# Shaping a nanobody against a putative lipoprotein

The starting design is a nanobody (VHH) that lays its CDR3 along a strand of a putative lipoprotein from Enterobacteriaceae. All structures here are computed, and each verdict on binding comes from assessing those models, with nothing measured.

Target, possibly one domain of the protein: MPFLQHSVVANQLTLLKYNAGLADPQIQAKGDTLYVTGEQVKYRDSREGIIRANRIVMNDLPDGIKTIRITGKSP

Starting design: QVQLVETGGGLVQAGGSLRLSCAASGNDFRFLDMGWYRQAPGKQRELVAAISSKGKTKYADSVQGRFTISRDNAKNAVYLQMNSLTPEDTAVYFCNAERVRLEYEDDETEYWGQGTQVTVSS

The predicted pose of the binder on its target:
Amino acid sequence: MPFLQHSVVANQLTLLKYNAGLADPQIQAKGDTLYVTGEQVKYRDSREGIIRANRIVMNDLPDGIKTIRITGKSP
Amino acid sequence: QVQLVETGGGLVQAGGSLRLSCAASGNDFRFLDMGWYRQAPGKQRELVAAISSKGKTKYADSVQGRFTISRDNAKNAVYLQMNSLTPEDTAVYFCNAERVRLEYEDDETEYWGQGTQVTVSS
């Protein structure tokens, strides 16, 4: 089961808010899937936010994660 | 797409050493989980060693302590140092890459090289 490091998640949440434009971002691992949630409030084209969010969590991805899902609400 | 090319195979005497290299093409090598698998004639392909994108390693019991997997993200390469080789290590060795499935992407997430022959003579 993947383990989320507290300090890694805090840094990622900061970047998700200010770089990827997600309001109140959350990261949650369920099985081998990493869920990133938060309403897009910065980019008109939500794909830009998704691309940035993918890169942010890829930079420090927990071992065992096979899928990233970027959604506007909690899984 | 990721293309993988193995080099460094060959004939070596028992007790000897070889170093395999796998060159990866494409972007984002630093995010790939890399591995070496091997297949001897008439046998199923088996994991030999794996190294995650973060550098965490895993080894098959049969090679633990003799083989070392490593990666060089600057050169887009993964290596397998094989020491204390025995005839039981004779096989075709394959480089493997896996990447996380991203939101918005339906592309392939697993890639294989063509393999390099390692033959250990007694």

Numbering is sequential along each chain and follows no antibody scheme. In CDR3, R101 and E103 pair with the target backbone at K66 and I68, while V100, L102 and Y104 rest against a largely nonpolar surface. In CDR1, F31 covers target M58 and N59, R30 hydrogen-bonds to N59, and D28 forms a salt bridge with target R55. In CDR2, K54 pairs with target D60. All replacements are in the binder.

## Round 1

What does Y104P do in CDR3?

Prediction: Predicted binding is far weaker. Y104 lies against target R47 and I50, whereas the variant cannot be placed reliably. Proline may restrict the backbone beside the strand pairing. The starting design stays.

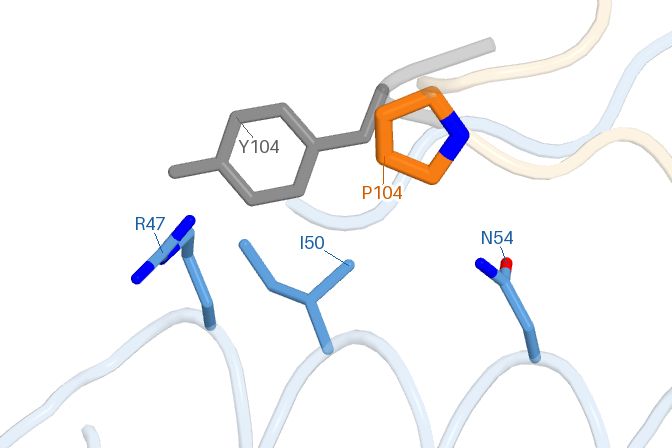
Y104P laid onto the earlier pose, with the old side chain gray, the new one orange and target R47, I50 and N54 blue. Only one of the repeated predictions is pictured each time, with dashes for its possible hydrogen bonds; a bond that most other predictions lack is treated as absent in the text.

## Round 2

How does V100L fare in CDR3?

Prediction: It is a poorer predicted binder and is dropped. V100 nestles among target L61, I65, K66, T67 and I68. With leucine the binding position is uncertain, perhaps because a longer side chain crowds this site.

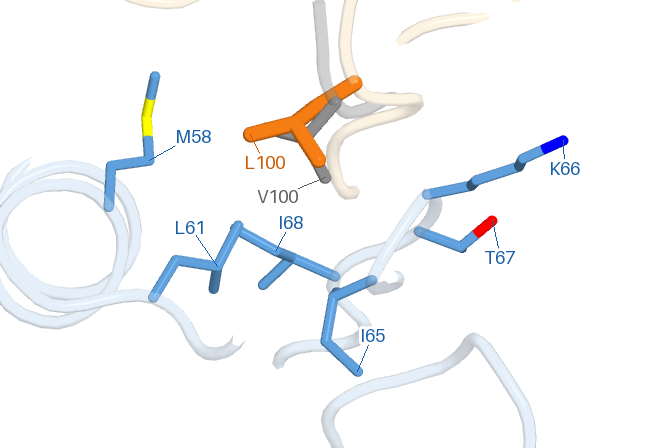
V100L among target L61, I65, K66 and I68.

## Round 3

What follows from S53F in CDR2?

Prediction: The calculation disfavors it, so serine stays. S53 has no consistent target contact, and phenylalanine leaves no dependable model of the complex. A bulky ring may be hard to accommodate here.

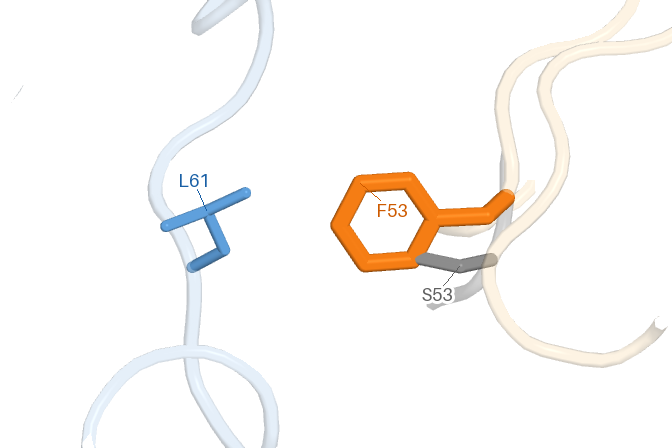
S53F beside target L61.

## Round 4

What about S53K at the same position?

Prediction: Predicted affinity is higher. Unlike serine, lysine grazes target L61 and D63, and binder K54 now meets D63 too. Positive charge plausibly suits this acidic loop, although binder D33 also comes close to the like-charged D63. S53K is carried forward.

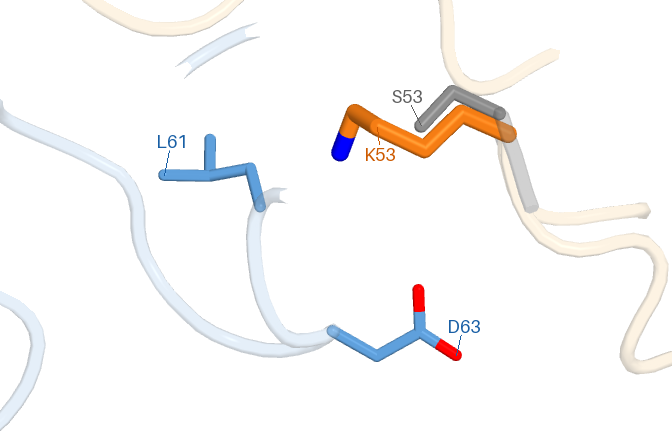
S53K with target L61 and D63.

## Round 5

How does D28N/R30Y/E103D/Y104F compare with the best design so far?

Prediction: The modelled interface deteriorates. In CDR1, N28 loses the salt bridge to target R55, and Y30 only brushes target N59 where arginine made a hydrogen bond. D103 keeps its backbone pairing, and F104 still meets target I50. The CDR1 losses may be responsible, but no replacement is isolated. None is kept.

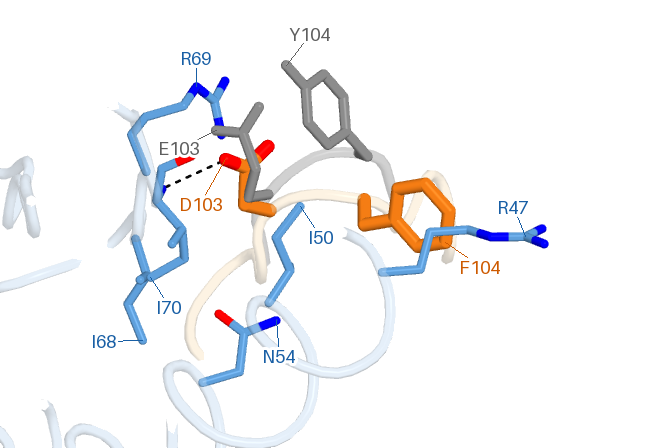
E103D and Y104F near target I50, N54, I68, R69 and I70.

## Round 6

What happens with the aromatic set K53W/V100W/R101F/Y104F?

Prediction: This is a much poorer predicted binder, and it is discarded. No reliable arrangement replaces the old one, in which V100 and R101 lie along the target strand. Crowding at binder position 100 would agree with round 2, though any of the replacements could contribute.

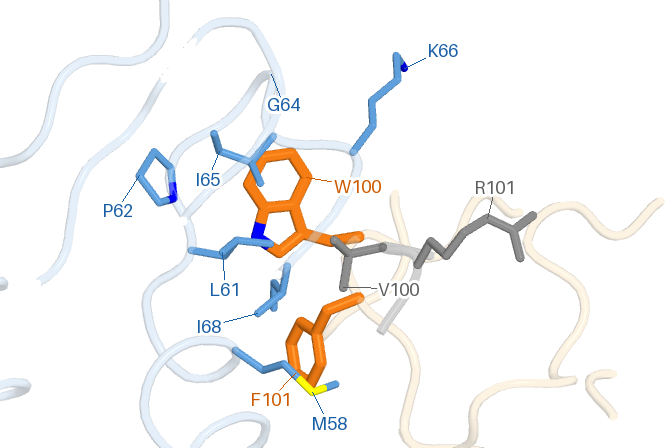
V100W and R101F laid onto the earlier pose near target L61, I65, K66 and I68.

## Round 7

Where does K53R/K54R/L102F/Y104R lead?

Prediction: Predicted affinity is lower. R53 gains hydrogen bonds to the target backbone at P62 and I65, but R54 lacks the salt bridge to target D60. F102 leaves target M58 for I50, I68 and I70, while R104 gives up target I50 and approaches the like-charged R69. The losses appear to outweigh the gains, and the set is dropped.

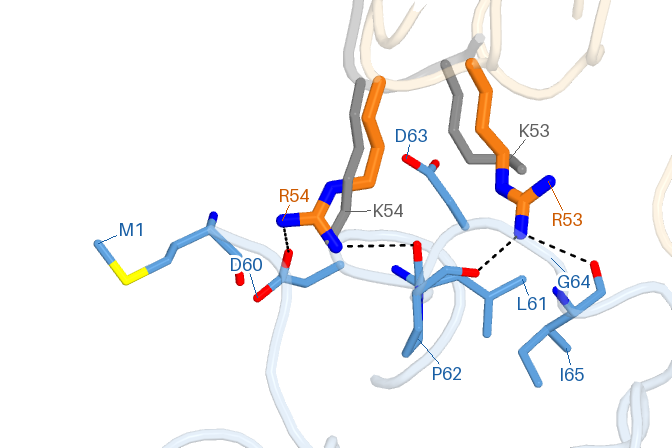
K54R and K53R beside target D60, P62, D63 and I65.

## Round 8

What comes of F31L/S52L/V100E/Y104F?

Prediction: The set is strongly disfavored by the calculation and is not kept. Beforehand, F31 covers target M58 and N59, and S52 hydrogen-bonds to target D63. The variant has no trustworthy placement. Losing the serine hydroxyl and putting a charge in the largely nonpolar site of V100 are both plausible causes.

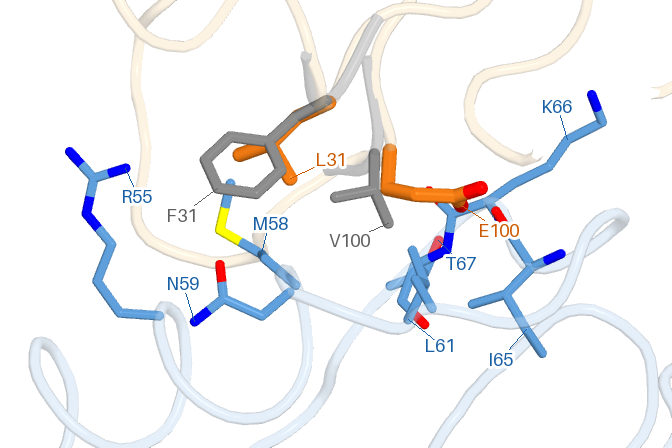
V100E and F31L laid onto the earlier pose near target M58, N59, L61 and K66.

## Round 9

How does the design respond to D28N/F31H/K54M/R101P?

Prediction: Predicted binding is much weaker, and the model settles on no clear complex. The charges that pair with target R55 and D60 are gone, and proline lacks the backbone NH that R101 can offer the target strand. Their separate costs are unknown. The S53K design remains the best so far.

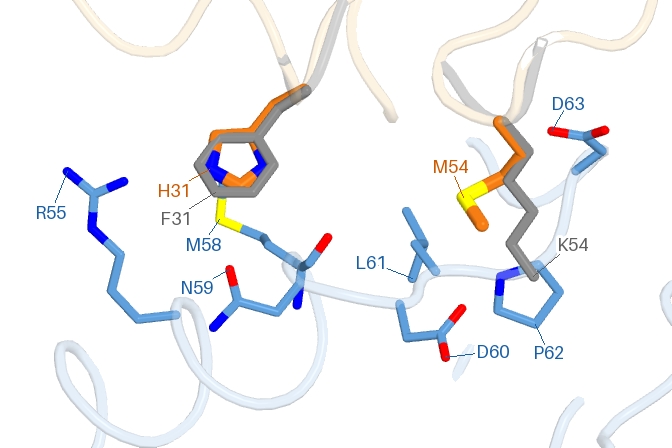
F31H and K54M laid onto the earlier pose near target M58, N59, D60 and D63.

## Round 10

What is the effect of S52T in CDR2?

Prediction: Predicted affinity is about the same. Threonine preserves the hydrogen bond to target D63 and adds packing against it, with no evident benefit. Serine stays.

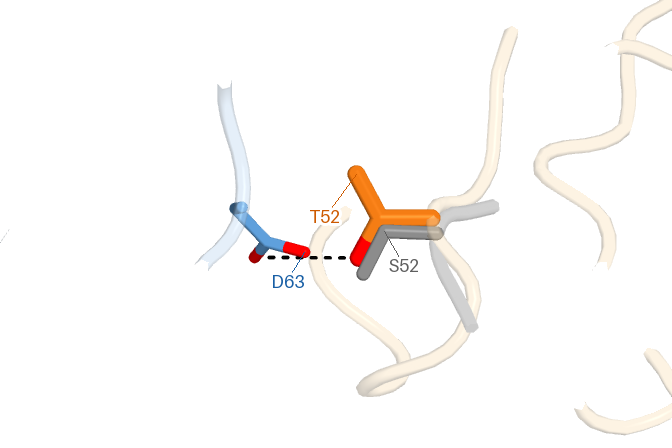
S52T next to target D63.

## Round 11

What does K54N do in the same loop?

Prediction: The modelled interface improves. Binder N54 gives up the salt bridge to target D60 but hydrogen-bonds to target D63 and the backbone of L61. A short amide seems to match this loop better than a long, charged side chain. K54N joins S53K.

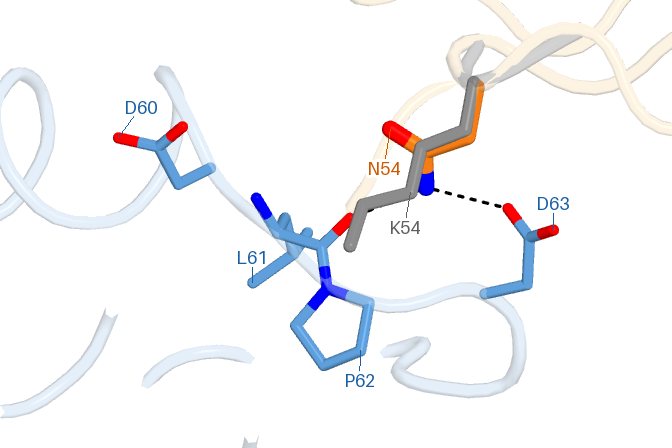
K54N with target D60, L61 and D63.

## Round 12

How does L102M fare in CDR3?

Prediction: Predicted binding is weaker. Leucine touches target N54, M58 and I68, while methionine loses I68. The branched side chain may fill the space better in this design, and it is retained.

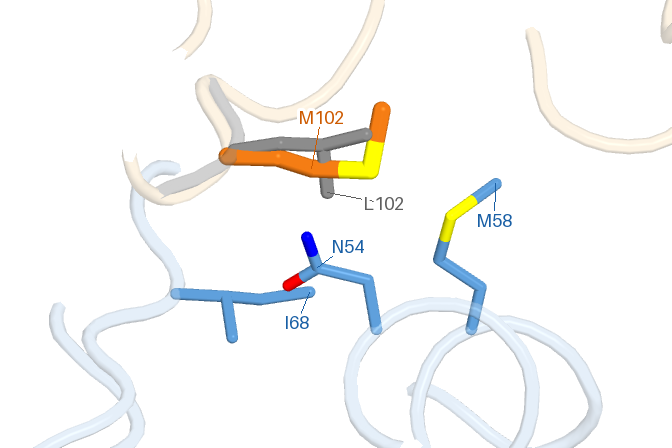
L102M among target N54, M58 and I68.

## Round 13

And what about L102F?

Prediction: Predicted affinity is far lower, so leucine stays. Phenylalanine meets the same target residues, while binder R101 loses contact with target T67. These small changes do not explain so large a drop.

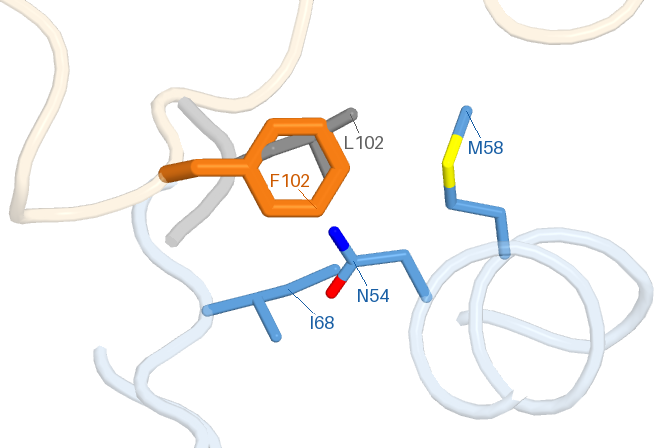
L102F among target N54, M58 and I68.

## Round 14

What happens when V100A/Y104G shrinks two CDR3 side chains?

Prediction: The variant is a better predicted binder. A100 keeps only target K66 and I68, and G104 lets go of target I50. Meanwhile, binder L102 shifts from target M58 to I50 and I70. Smaller residues may let the loop settle differently, though neither can be credited alone. Both are carried forward.

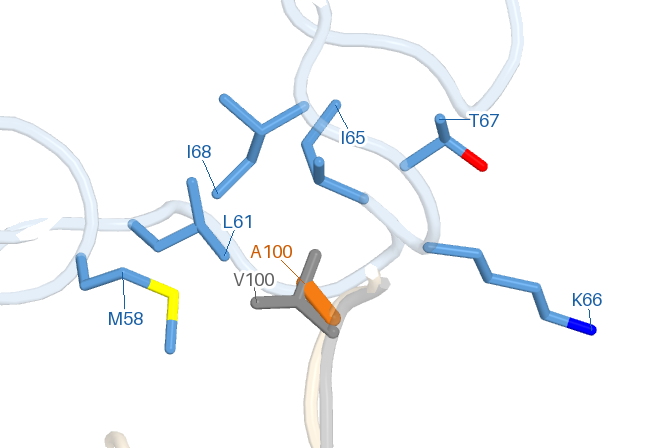
V100A near target L61, I65, K66 and I68.

## Round 15

How does K53S/N54K/A100V/E103D, which restores three starting residues, compare?

Prediction: The modelled interface deteriorates sharply. S53 loses target L61, K54 trades the hydrogen bond with target D63 for a salt bridge with D60, and V100 regains target L61 and T67. D103 loses a salt bridge to target R69, as binder D28 does to target R55. Undoing earlier gains probably contributes, and the set is discarded.

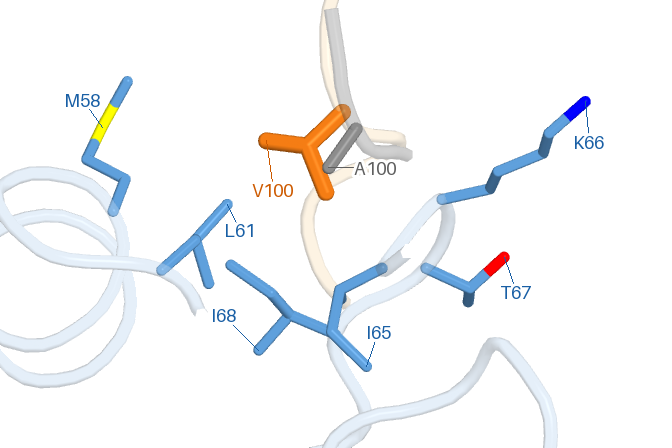
A100V near target L61, K66, T67 and I68.

## Round 16

What follows from N54F in CDR2?

Prediction: The calculation strongly disfavors it. The ring leans on target D60 but cannot reproduce the hydrogen bonds to target L61 and D63, and binder S52 loses its bond to D63 too. This polar network appears important, and asparagine stays.

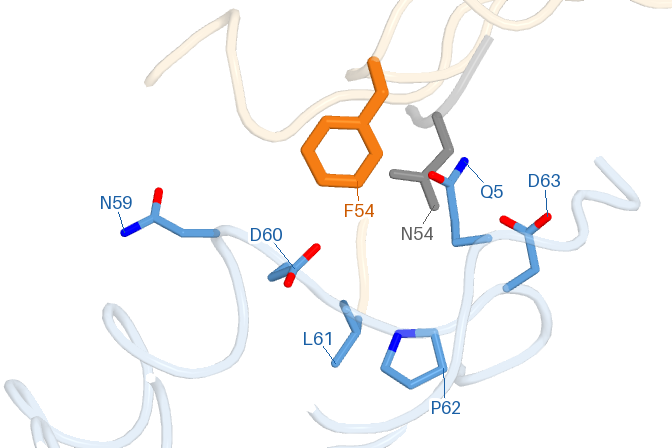
N54F beside target D60, L61 and D63.

## Round 17

What does K53Q do next door?

Prediction: It makes a far poorer predicted binder. Glutamine exchanges contact with target L61 for a hydrogen bond to the backbone of target M58. Binder N54 stops packing against target D63, which binder K56 now touches. Lysine may help position CDR2 over the acidic loop, and it is retained.

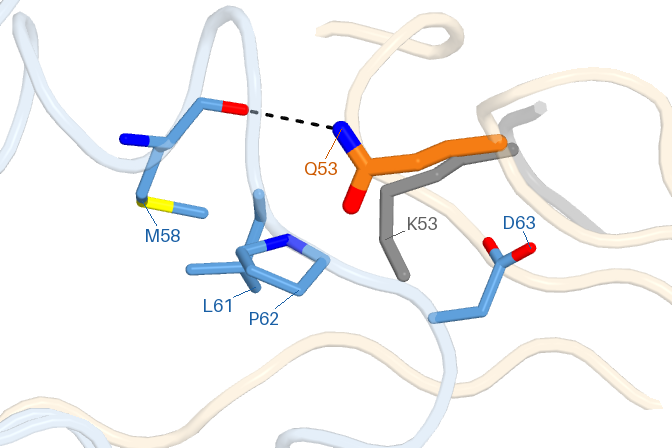
K53Q with target M58, L61 and D63.

## Round 18

How does E105D fare in CDR3?

Prediction: Predicted binding is essentially unchanged, consistent with neither acid making a lasting target contact. Glutamate stays.

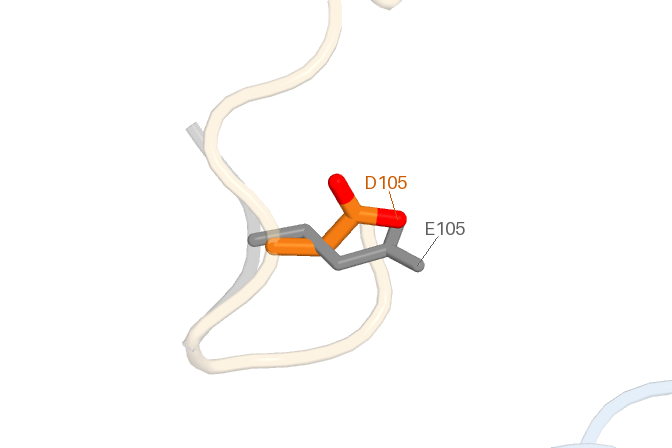
E105D, with no target residue near enough to draw.

## Round 19

What comes of S52T/T57I/K58N/L102M?

Prediction: Predicted binding is stronger, and the set is kept. T52 adds packing to its hydrogen bond with target D63, and binder K53 gains a salt bridge there. M102 keeps target N54 and trades I50, I68 and I70 for M58, while binder E103 picks up target I50 and N54. Binder positions 57 and 58 make no regular contact before or after. Alone in earlier designs, S52T is neutral and L102M disfavored, so the gain may depend on context or on indirect effects of T57I and K58N.

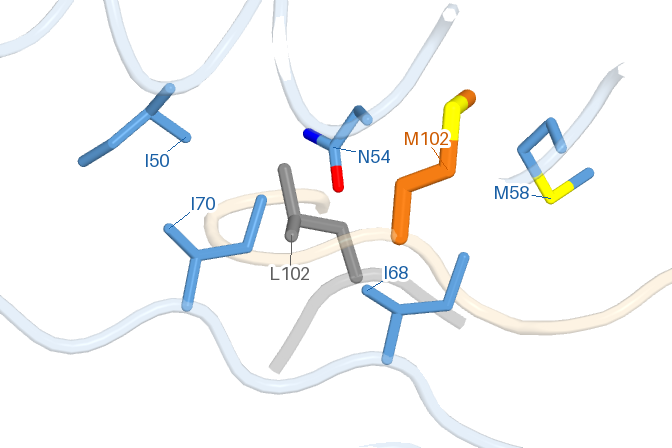
L102M near target I50, N54, M58, I68 and I70.

## The best design and what this target wants

The round 19 design is the best overall and a far better predicted binder than the start. It carries S52T/S53K/K54N/T57I/K58N/V100A/L102M/Y104G.

Final design: QVQLVETGGGLVQAGGSLRLSCAASGNDFRFLDMGWYRQAPGKQRELVAAITKNGKINYADSVQGRFTISRDNAKNAVYLQMNSLTPEDTAVYFCNAERARMEGEDDETEYWGQGTQVTVSS

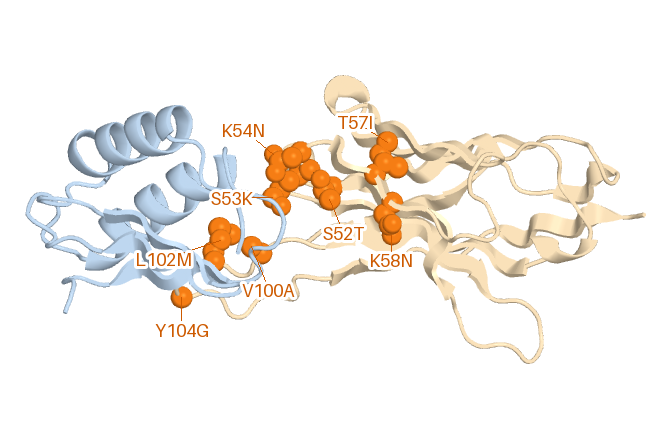
The final complex, with the target pale blue, the binder pale orange and side chains that differ from the start as orange spheres.

The predictions favor a polar CDR2 around target L61 and D63: serine or threonine at binder position 52, lysine at 53 and asparagine at 54. Single replacements give the clearest support for the last two. Phenylalanine is disfavored at both, as is glutamine at 53.

In CDR3, the favored models preserve the backbone pairing of R101 and E103 with target K66 and I68. Binder position 100 suits a small nonpolar residue, and every variant with a larger or charged one there ranks lower. Position 102 suits leucine or methionine, depending on its surroundings, rather than phenylalanine. Position 104 can do without its ring, at least alongside A100, but the predictions argue against proline there and, less directly, at 101.

In CDR1, the favored designs keep F31 against target M58 and N59, and the final one retains the hydrogen bond from R30 to N59. Neither binder residue is replaced alone, so the need for an aromatic ring and a hydrogen-bond donor there is less certain.